Redesigning a Minibinder Against Actin, One Variant at a Time

The target is actin, a eukaryotic protein, and the binder is a minibinder of 77 residues.

Target sequence: MGTLDKPAVIIDNGSGHVKAGIAGEEAPSCVFPALVGRPKHEAMMAGVDKREYYMGDEAIAKKGVLSLSYPIEHGIVKDWSDMEKVWHYTFFDALRVNPEEHAVVVSEAPMNPRKNRERMIEMLFEKFSCPAAYIVIQERVDAITSLIGLIGNE

Starting binder sequence, the first parent sequence: DDEDDFDEDEDNIYLYMRGKSKNDDNKSYIFQIIIDIDTGEPKYKLYEMKNNKIDDVEEVINSFSELQELYKEYVKQ

Here is the predicted structure of the unmutated complex.
Amino acid sequence: MGTLDKPAVIIDNGSGHVKAGIAGEEAPSCVFPALVGRPKHEAMMAGVDKREYYMGDEAIAKKGVLSLSYPIEHGIVKDWSDMEKVWHYTFFDALRVNPEEHAVVVSEAPMNPRKNRERMIEMLFEKFSCPAAYIVIQERVDAITSLIGLIGNE
Amino acid sequence: DDEDDFDEDEDNIYLYMRGKSKNDDNKSYIFQIIIDIDTGEPKYKLYEMKNNKIDDVEEVINSFSELQELYKEYVKQ
């Protein structure tokens, strides 16, 4: 019910970096590498740090012992399992918002296939329970975000 | 030239809203609004979603008023 009371979450999915923020704020509040890092070998991570995967700048800092996966190639999602991890990190660790309470604006590359767009929507609705999702071309995110703020108050 | 963006509209805004079905806990309805950014002309589509997958069968909705009526009829409040 309160989803229309809160500003939209904005996620600009780049092949190298995710830029994310809250509509109405001056700039993206978070920018981080669009990747998932996994230990190359379990023994290399022995000791106090035994996570199955690492995100963001922490993954880059540990790249010597991690295999890095880039789920977005040329603006198109190619690895949906890792994309889910990137979006989970975006909502819960980077922005620290509950996606159930916000409409989400997600960018897409200009030639994104319809089926790829549908899979983004399926994930946002089923895995993150977003109440609504806007998909917009990357170059129009700022302009569309302002307009969505006016319409989304319905 | 490689201009076939696969016959998709070049510059659209896509809005999707999910509503859970009144009569089937495993089914959702997906309401899609497509706005041509050059003309502002909207198109309205309805899809069913089951097992976390959007069904390929689309229903054309002819107006926003019809979309609102279908939402109230199909979606659990």

Every structure and every binding outcome described here is computed from a modelled interface, not measured in a laboratory.

The first variant carries Glu10Asp. Residue 10 of the binder sits in a loop just before the first strand, and in the parent sequence Glu10 has no steady contact with the target. The mutation is predicted to leave binding about unchanged, so the parent sequence stays as it was. Asp10 has no steady contact either. The swap shortens the side chain by one carbon and keeps its negative charge, so little probably changes for the target.

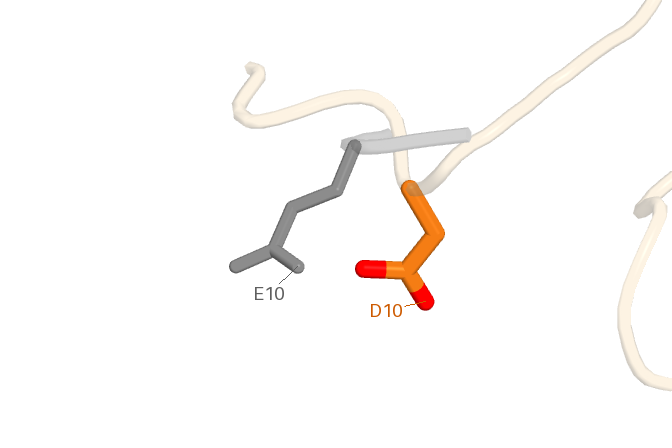
Close-up of Glu10Asp, with the old side chain in gray and the new one in orange; no residue of the target, which would be blue, is close enough to be drawn. Throughout, dashed lines are the polar contacts of just the one model drawn; the text goes by what most predictions agree on, which may be fewer bonds.

The next variant carries Tyr16His, in the binder's first strand. Tyr16 lies against the target's Arg117, Ile121, Phe125 and Ile135, while its backbone pairs with that of the target's Ala133. The mutation is predicted to diminish binding, and the parent sequence is kept. His16 still reaches Ile121 and Phe125, keeps the backbone pairing and adds a side-chain hydrogen bond to the backbone of Ala133, but it loses Arg117 and Ile135. A likely reason is that the smaller, more polar ring covers less of this largely greasy surface.

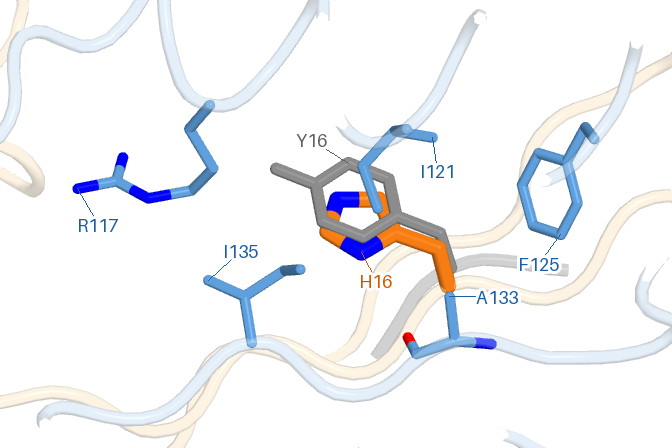
Close-up of Tyr16His, with the target's Arg117, Ile121, Phe125, Ala133 and Ile135.

Next comes a double variant, Ile13Leu + Arg18Lys, with both mutations in the first strand. Ile13 rests against the target's Ile144. Arg18 lies along Phe125, forms a hydrogen bond from its side chain to that residue's backbone, and makes a salt bridge with Glu126. Together the two mutations are predicted to boost binding, and both are carried into the new parent sequence. Leu13 now touches Tyr134 and Val136 as well as Ile144. Lys18 keeps Phe125, though its model shows neither the hydrogen bond nor the salt bridge. Nearby, Tyr14 gains contact with Ile135 and Tyr16 loses Arg117. The wider greasy contact of Leu13 may contribute, but the pair was modelled together, so neither mutation can claim the result.

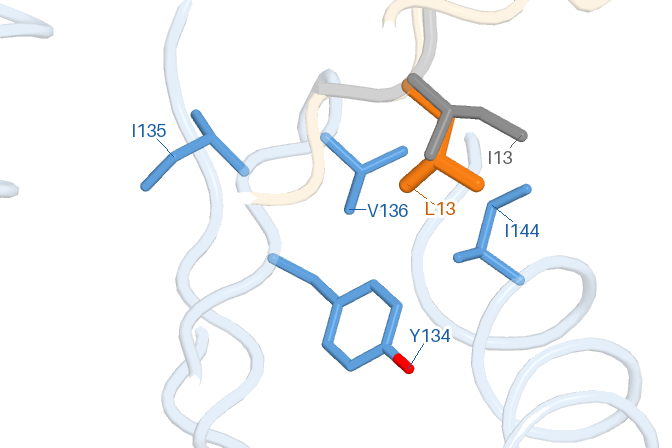
Close-up of Ile13Leu, with the target's Tyr134, Ile135, Val136 and Ile144.

Tyr47Glu alters the binder's third strand, where Tyr47 forms a hydrogen bond to the target's Arg114. This variant is predicted to diminish binding, and the mutation is dropped. Glu47 does make a salt bridge with Arg114, but it also places its negative charge close to that of the target's Glu118, and Leu13 loses its contact with Val136. Repulsion from Glu118 may cost more than the new salt bridge returns.

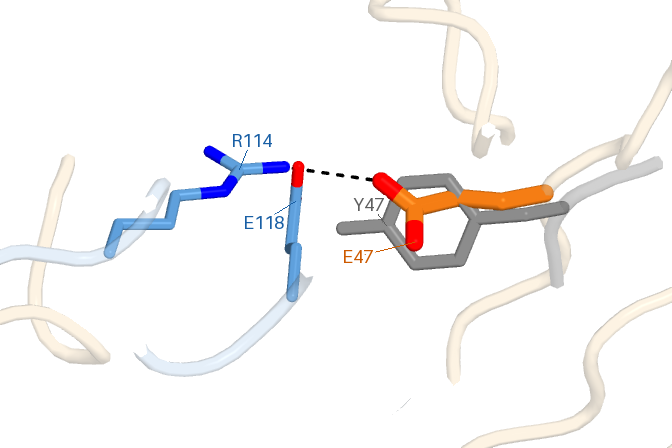
Close-up of Tyr47Glu, with the target's Arg114 and Glu118.

Tyr14His returns to the first strand. In the current parent sequence, Tyr14 lies against the target's Arg117 and Ile135, and its backbone pairs with that of Ile135. Binding is predicted to diminish, so Tyr14 stays. His14 keeps the backbone pairing but loses the side-chain contacts with both residues, even as the binder's Glu10 picks up a hydrogen bond to the backbone of the target's Met111. The smaller, more polar ring probably gives up contact that tyrosine supplies.

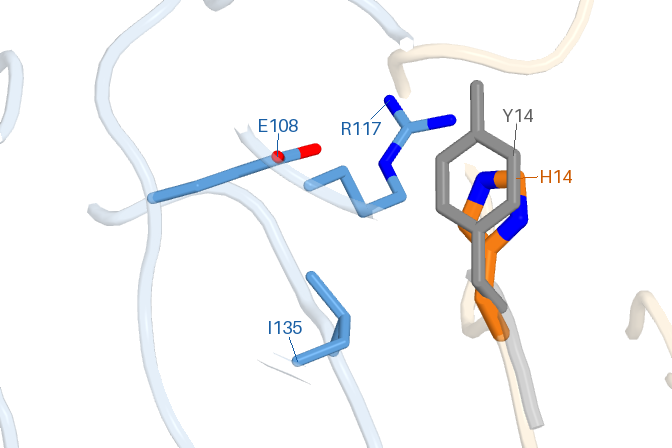
Close-up of Tyr14His, with the target's Glu108, Arg117 and Ile135.

Glu10Gln revisits the loop before the first strand, where Glu10 has no steady contact with the target in the parent sequence. This variant is predicted to boost binding, and Gln10 joins the parent sequence. Gln10 has no steady contact either, so the contacts do not explain the result. What does change is charge: glutamine is neutral, whereas the earlier Asp10 was still negative. Losing a negative charge here may be what helps.

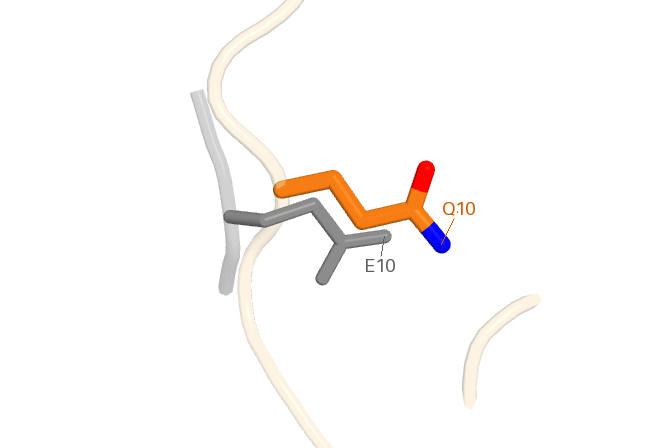
Close-up of Glu10Gln; no target residue is close enough to be drawn.

Lys18Phe tests the far end of the first strand. Lys18 lies along the target's Phe125 and makes a salt bridge with Glu126. The mutation is predicted to diminish binding sharply, and it is not kept. Phe18 still touches Phe125, and its backbone now pairs with that of Pro131, but the salt bridge is gone. Elsewhere the binder loses Tyr14's contact with Ile135, Asp38's salt bridge with Arg140 and Asp56's with Lys115. One plausible cause is that a neutral ring leaves Glu126 without its positive partner.

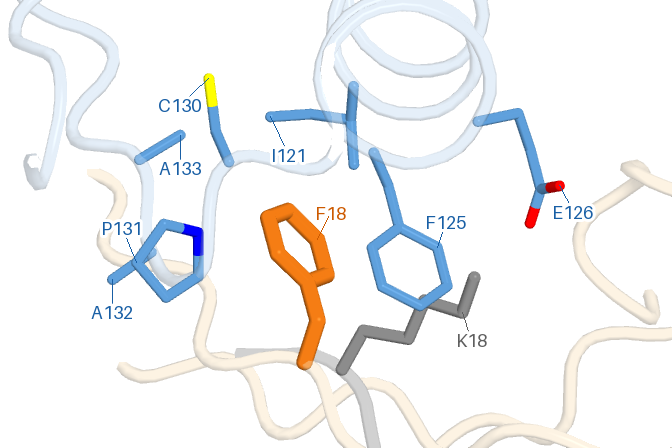
Close-up of Lys18Phe, with the target's Ile121, Phe125, Glu126, Cys130, Pro131, Ala132 and Ala133.

The next variant joins two loop mutations, Asp11Asn + Asp56Met. Asp11 touches the target's Ile137 and Arg140 and makes a salt bridge with Arg140. Asp56 makes a salt bridge with Lys115, though it also sits near the like charge of Glu118. The pair is predicted to diminish binding sharply, and neither mutation is retained. Asn11 keeps only a hydrogen bond to Arg140, and Met56 has no steady contact. The binder's Asp5 and Phe6 gain contacts around Arg114 and Met111, while Tyr47 loses its hydrogen bond to Arg114 and Asn52 its contact with Glu126. Both mutations remove a negative charge that faced a positive target residue, which probably hurts, but the shares cannot be separated.

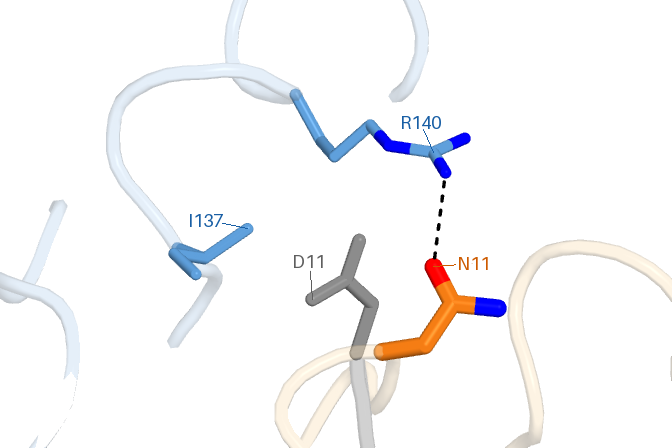
Close-up of Asp11Asn, with the target's Ile137 and Arg140.

Asp9Ile changes the end of the binder's first helix, where Asp9 has no steady contact with the target. Binding is predicted to stay about the same, and the parent sequence is unchanged. Ile9 only grazes the target's Met111. Elsewhere Glu58 gains a salt bridge with Arg114, while Leu13 loses Val136, Ile37 loses Ile144 and Tyr71 loses Met1. These small gains and losses may simply offset one another.

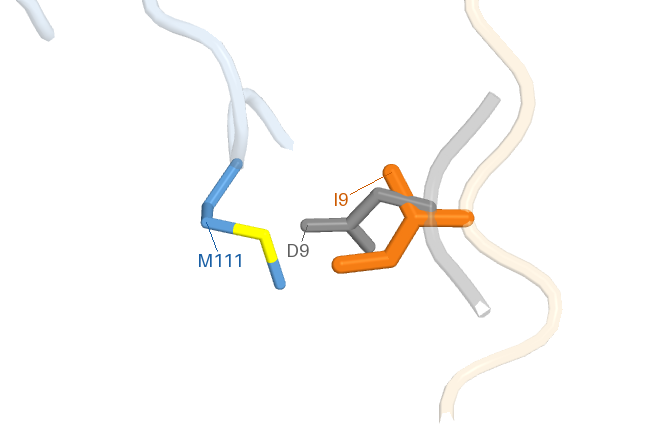
Close-up of Asp9Ile, with the target's Met111.

Leu13Arg tests one of the positions altered in the earlier double variant. Leu13 touches the target's Tyr134, Val136 and Ile144. The mutation is predicted to diminish binding sharply, so Leu13 remains. Arg13 holds on to Val136 but loses Tyr134 and Ile144, and Ile37 loses Ile144 too. A charged side chain is probably a poor fit for this greasy patch.

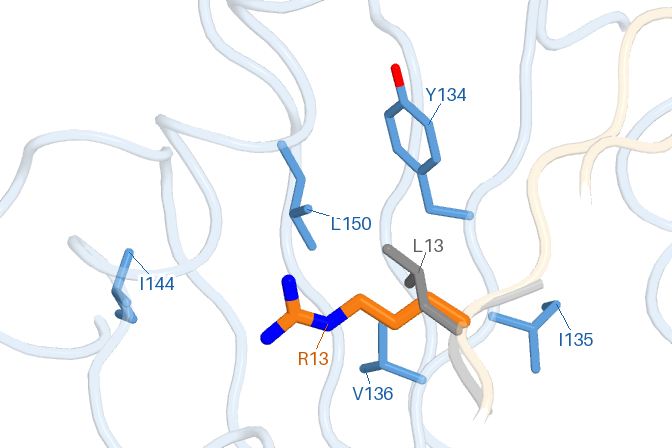
Close-up of Leu13Arg, with the target's Tyr134, Ile135, Val136, Ile144 and Leu150.

Tyr16Lys puts a positive charge in the middle of the first strand. Tyr16 now lies against the target's Ile121, Phe125 and Ile135, with its backbone still paired to Ala133. The variant is predicted to diminish binding sharply, and the parent sequence holds. The model does not settle on a trustworthy placement for it, so no new contacts can be described. Lysine lacks an aromatic ring and carries a charge, a likely mismatch for these greasy neighbors.

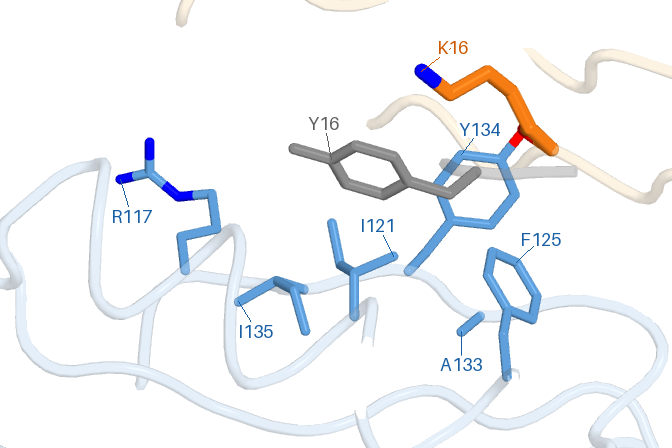
Close-up of Tyr16Lys, with the target's Arg117, Ile121, Phe125, Ala133, Tyr134 and Ile135.

Asp11Leu + Lys18Tyr changes both ends of the first strand's neighborhood at once. Asp11 touches the target's Ile137 and Arg140 and makes a salt bridge with Arg140; Lys18 lies along Phe125 and makes one with Glu126. Together the mutations are predicted to diminish binding sharply, and both are set aside. Again the modelled placement is too uncertain to read contacts from. Each mutation removes a charge that had an opposite partner on the target, a probable cost that cannot be divided between them.

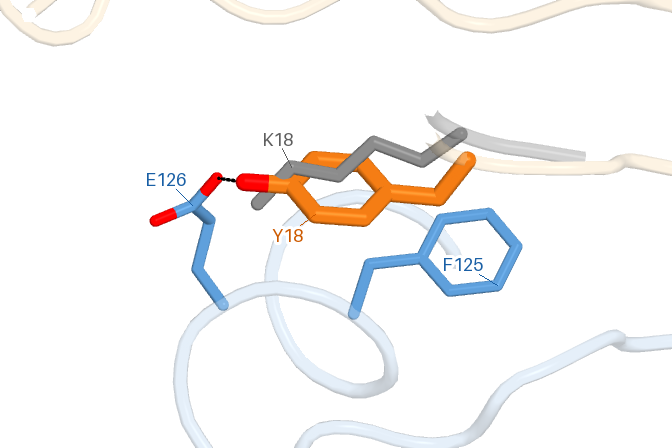
Close-up of Lys18Tyr, with the target's Phe125 and Glu126.

Asn52Gly alters a loop after the third strand, where Asn52 rests against the target's Glu126. This variant is predicted to boost binding, and Gly52 enters the parent sequence. Gly52 merely grazes Glu122 and Glu126. Glu58 gains a salt bridge with Arg114, and Tyr71 loses Met1. The contacts do not clearly explain the improvement, since the same two changes accompanied Asp9Ile without any predicted benefit. Glycine is small and flexible, which may ease the loop's fit.

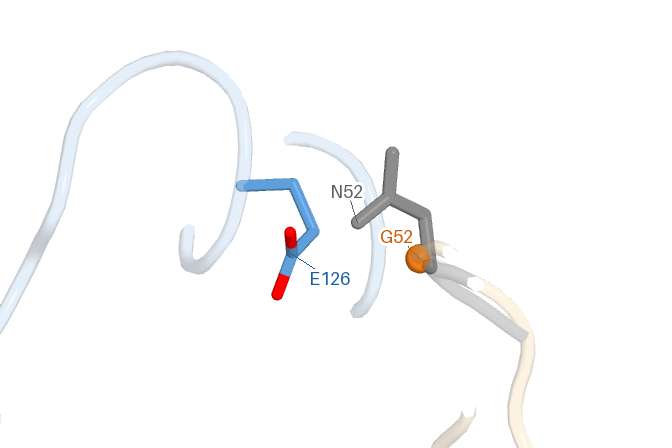
Close-up of Asn52Gly, with the target's Glu126.

Asp11Asn + Ile30Val pairs a loop mutation with one in the second strand. Asp11 touches the target's Ile137 and Arg140 and makes a salt bridge with Arg140, while Ile30 lies against Phe125. The double variant is predicted to diminish binding, and the parent sequence is retained. Asn11 is left with a hydrogen bond to Arg140, whereas Val30 still touches Phe125. Loss of the charge at position 11 is a reasonable suspect, although the slightly smaller Val30 may also play a part.

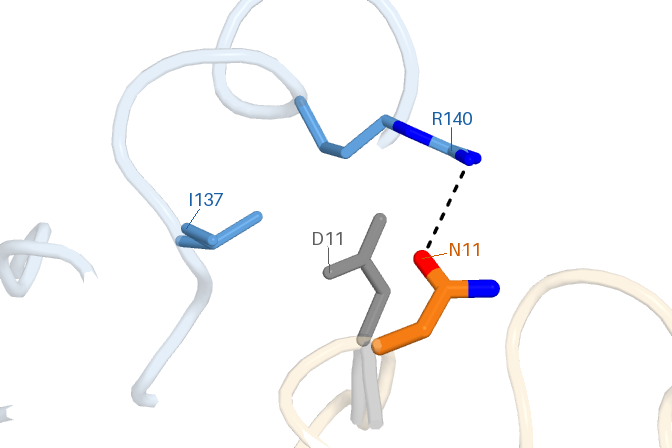
Close-up of Asp11Asn, from the variant that also carries Ile30Val, with the target's Ile137 and Arg140.

Ile54Gly + Glu58Ser affects two loop positions. Ile54 nestles against the target's Glu118, Ile121 and Glu122, and its backbone forms a hydrogen bond to Glu122. Glu58 makes a salt bridge with Arg114. Together the mutations are predicted to diminish binding sharply, and neither is kept. No reliable placement emerges from the model, so the new contacts are unknown. The pair removes a greasy side chain and a charged one, and either loss, or both, could be responsible.

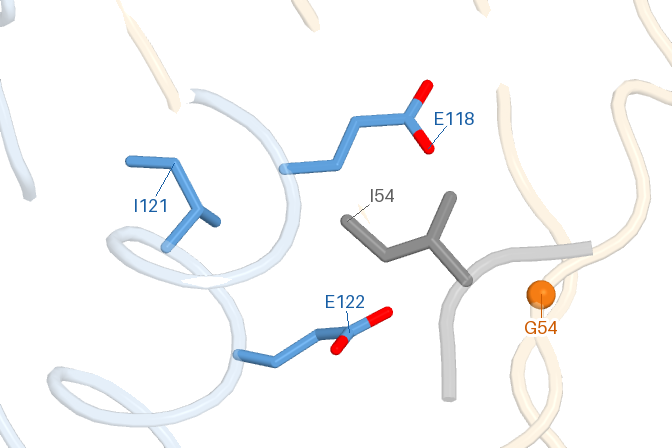
Close-up of Ile54Gly, with the variant laid onto the earlier design's pose and the target's Glu118, Ile121 and Glu122 drawn.

Tyr14Trp + Gly52Arg enlarges two side chains. Tyr14 lies against the target's Arg117 and Ile135, with its backbone paired to Ile135; Gly52 only grazes Glu122 and Glu126. The variant is predicted to diminish binding, and the parent sequence stays. Trp14 keeps all of Tyr14's contacts. Arg52 lies against Glu126 but brings its positive charge near that of Lys127. Asp5 and Gln10 gain hydrogen bonds to the target, while Asp11 loses its contacts with Ile137 and Arg140. Repulsion between Arg52 and Lys127 may contribute, but the bulkier Trp14 cannot be cleared.

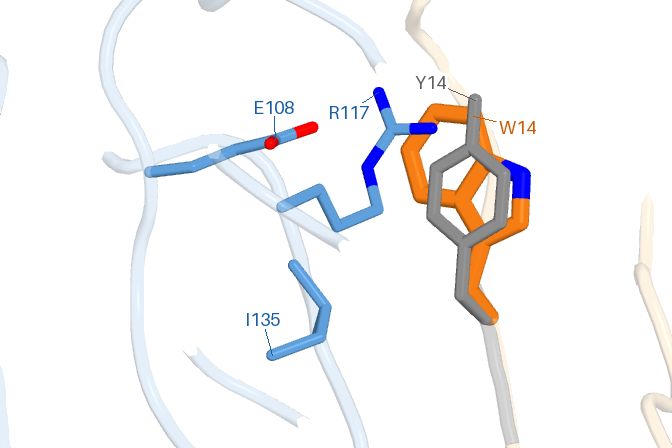
Close-up of Tyr14Trp, with the target's Glu108, Arg117 and Ile135.

Tyr16Trp + Gly52Ala again combines the first strand with the loop at 52. Tyr16 touches the target's Ile121, Phe125 and Ile135 and pairs through its backbone with Ala133, while Gly52 grazes Glu122 and Glu126. Binding is predicted to diminish sharply, and both mutations are discarded. Trp16 keeps Ile121, Phe125 and the backbone pairing but loses Ile135, and Ala52 rests against Glu126. The larger ring may fit less well beside Ile135, though the change at 52 could share the blame.

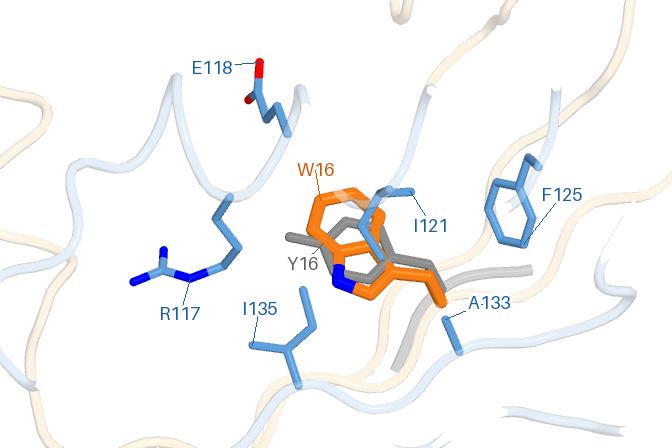
Close-up of Tyr16Trp, with the target's Arg117, Glu118, Ile121, Phe125, Ala133 and Ile135.

The overall best is therefore the parent sequence that gained Gly52. It differs from the starting binder by Glu10Gln, Ile13Leu, Arg18Lys and Asn52Gly, and it is predicted to bind far better than that start.

Final binder sequence: DDEDDFDEDQDNLYLYMKGKSKNDDNKSYIFQIIIDIDTGEPKYKLYEMKNGKIDDVEEVINSFSELQELYKEYVKQ

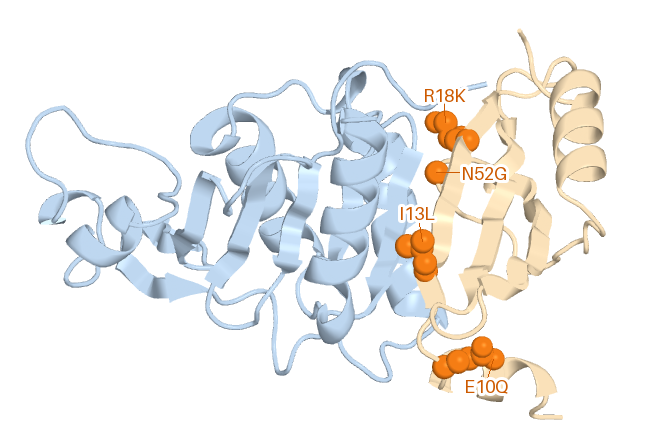
The whole final complex, with the target in pale blue, the binder in pale orange and the side chains that differ from the start as orange spheres.

For this face of actin, the predictions favor a first strand that alternates its demands. Position 13 wants a greasy side chain: leucine arrived alongside Arg18Lys, so its own benefit is unproven, but arginine there is sharply unfavorable. Positions 14 and 16 favor tyrosine. Histidine is worse at both and lysine much worse at 16; tryptophan also fared badly at both, though only alongside changes at 52. Position 18 favors lysine, which can reach both Phe125 and Glu126, over phenylalanine; tyrosine there was tested only together with Asp11Leu.

Around that strand, aspartate at 11 looks valuable opposite Arg140, though every replacement came with a second mutation. Position 10 has no steady contact yet favors neutral glutamine over glutamate or aspartate, while position 9 tolerates change. Tyrosine suits 47 better than glutamate, which comes too near Glu118. In the loops, glycine is favored over asparagine at 52, with alanine and arginine untested alone. A greasy residue at 54 and an acidic one at 58 appear worth keeping, but they were only removed together. Above all, the predictions advise against placing charge in the greasy patch, removing charges that have opposite partners, or setting like charges side by side.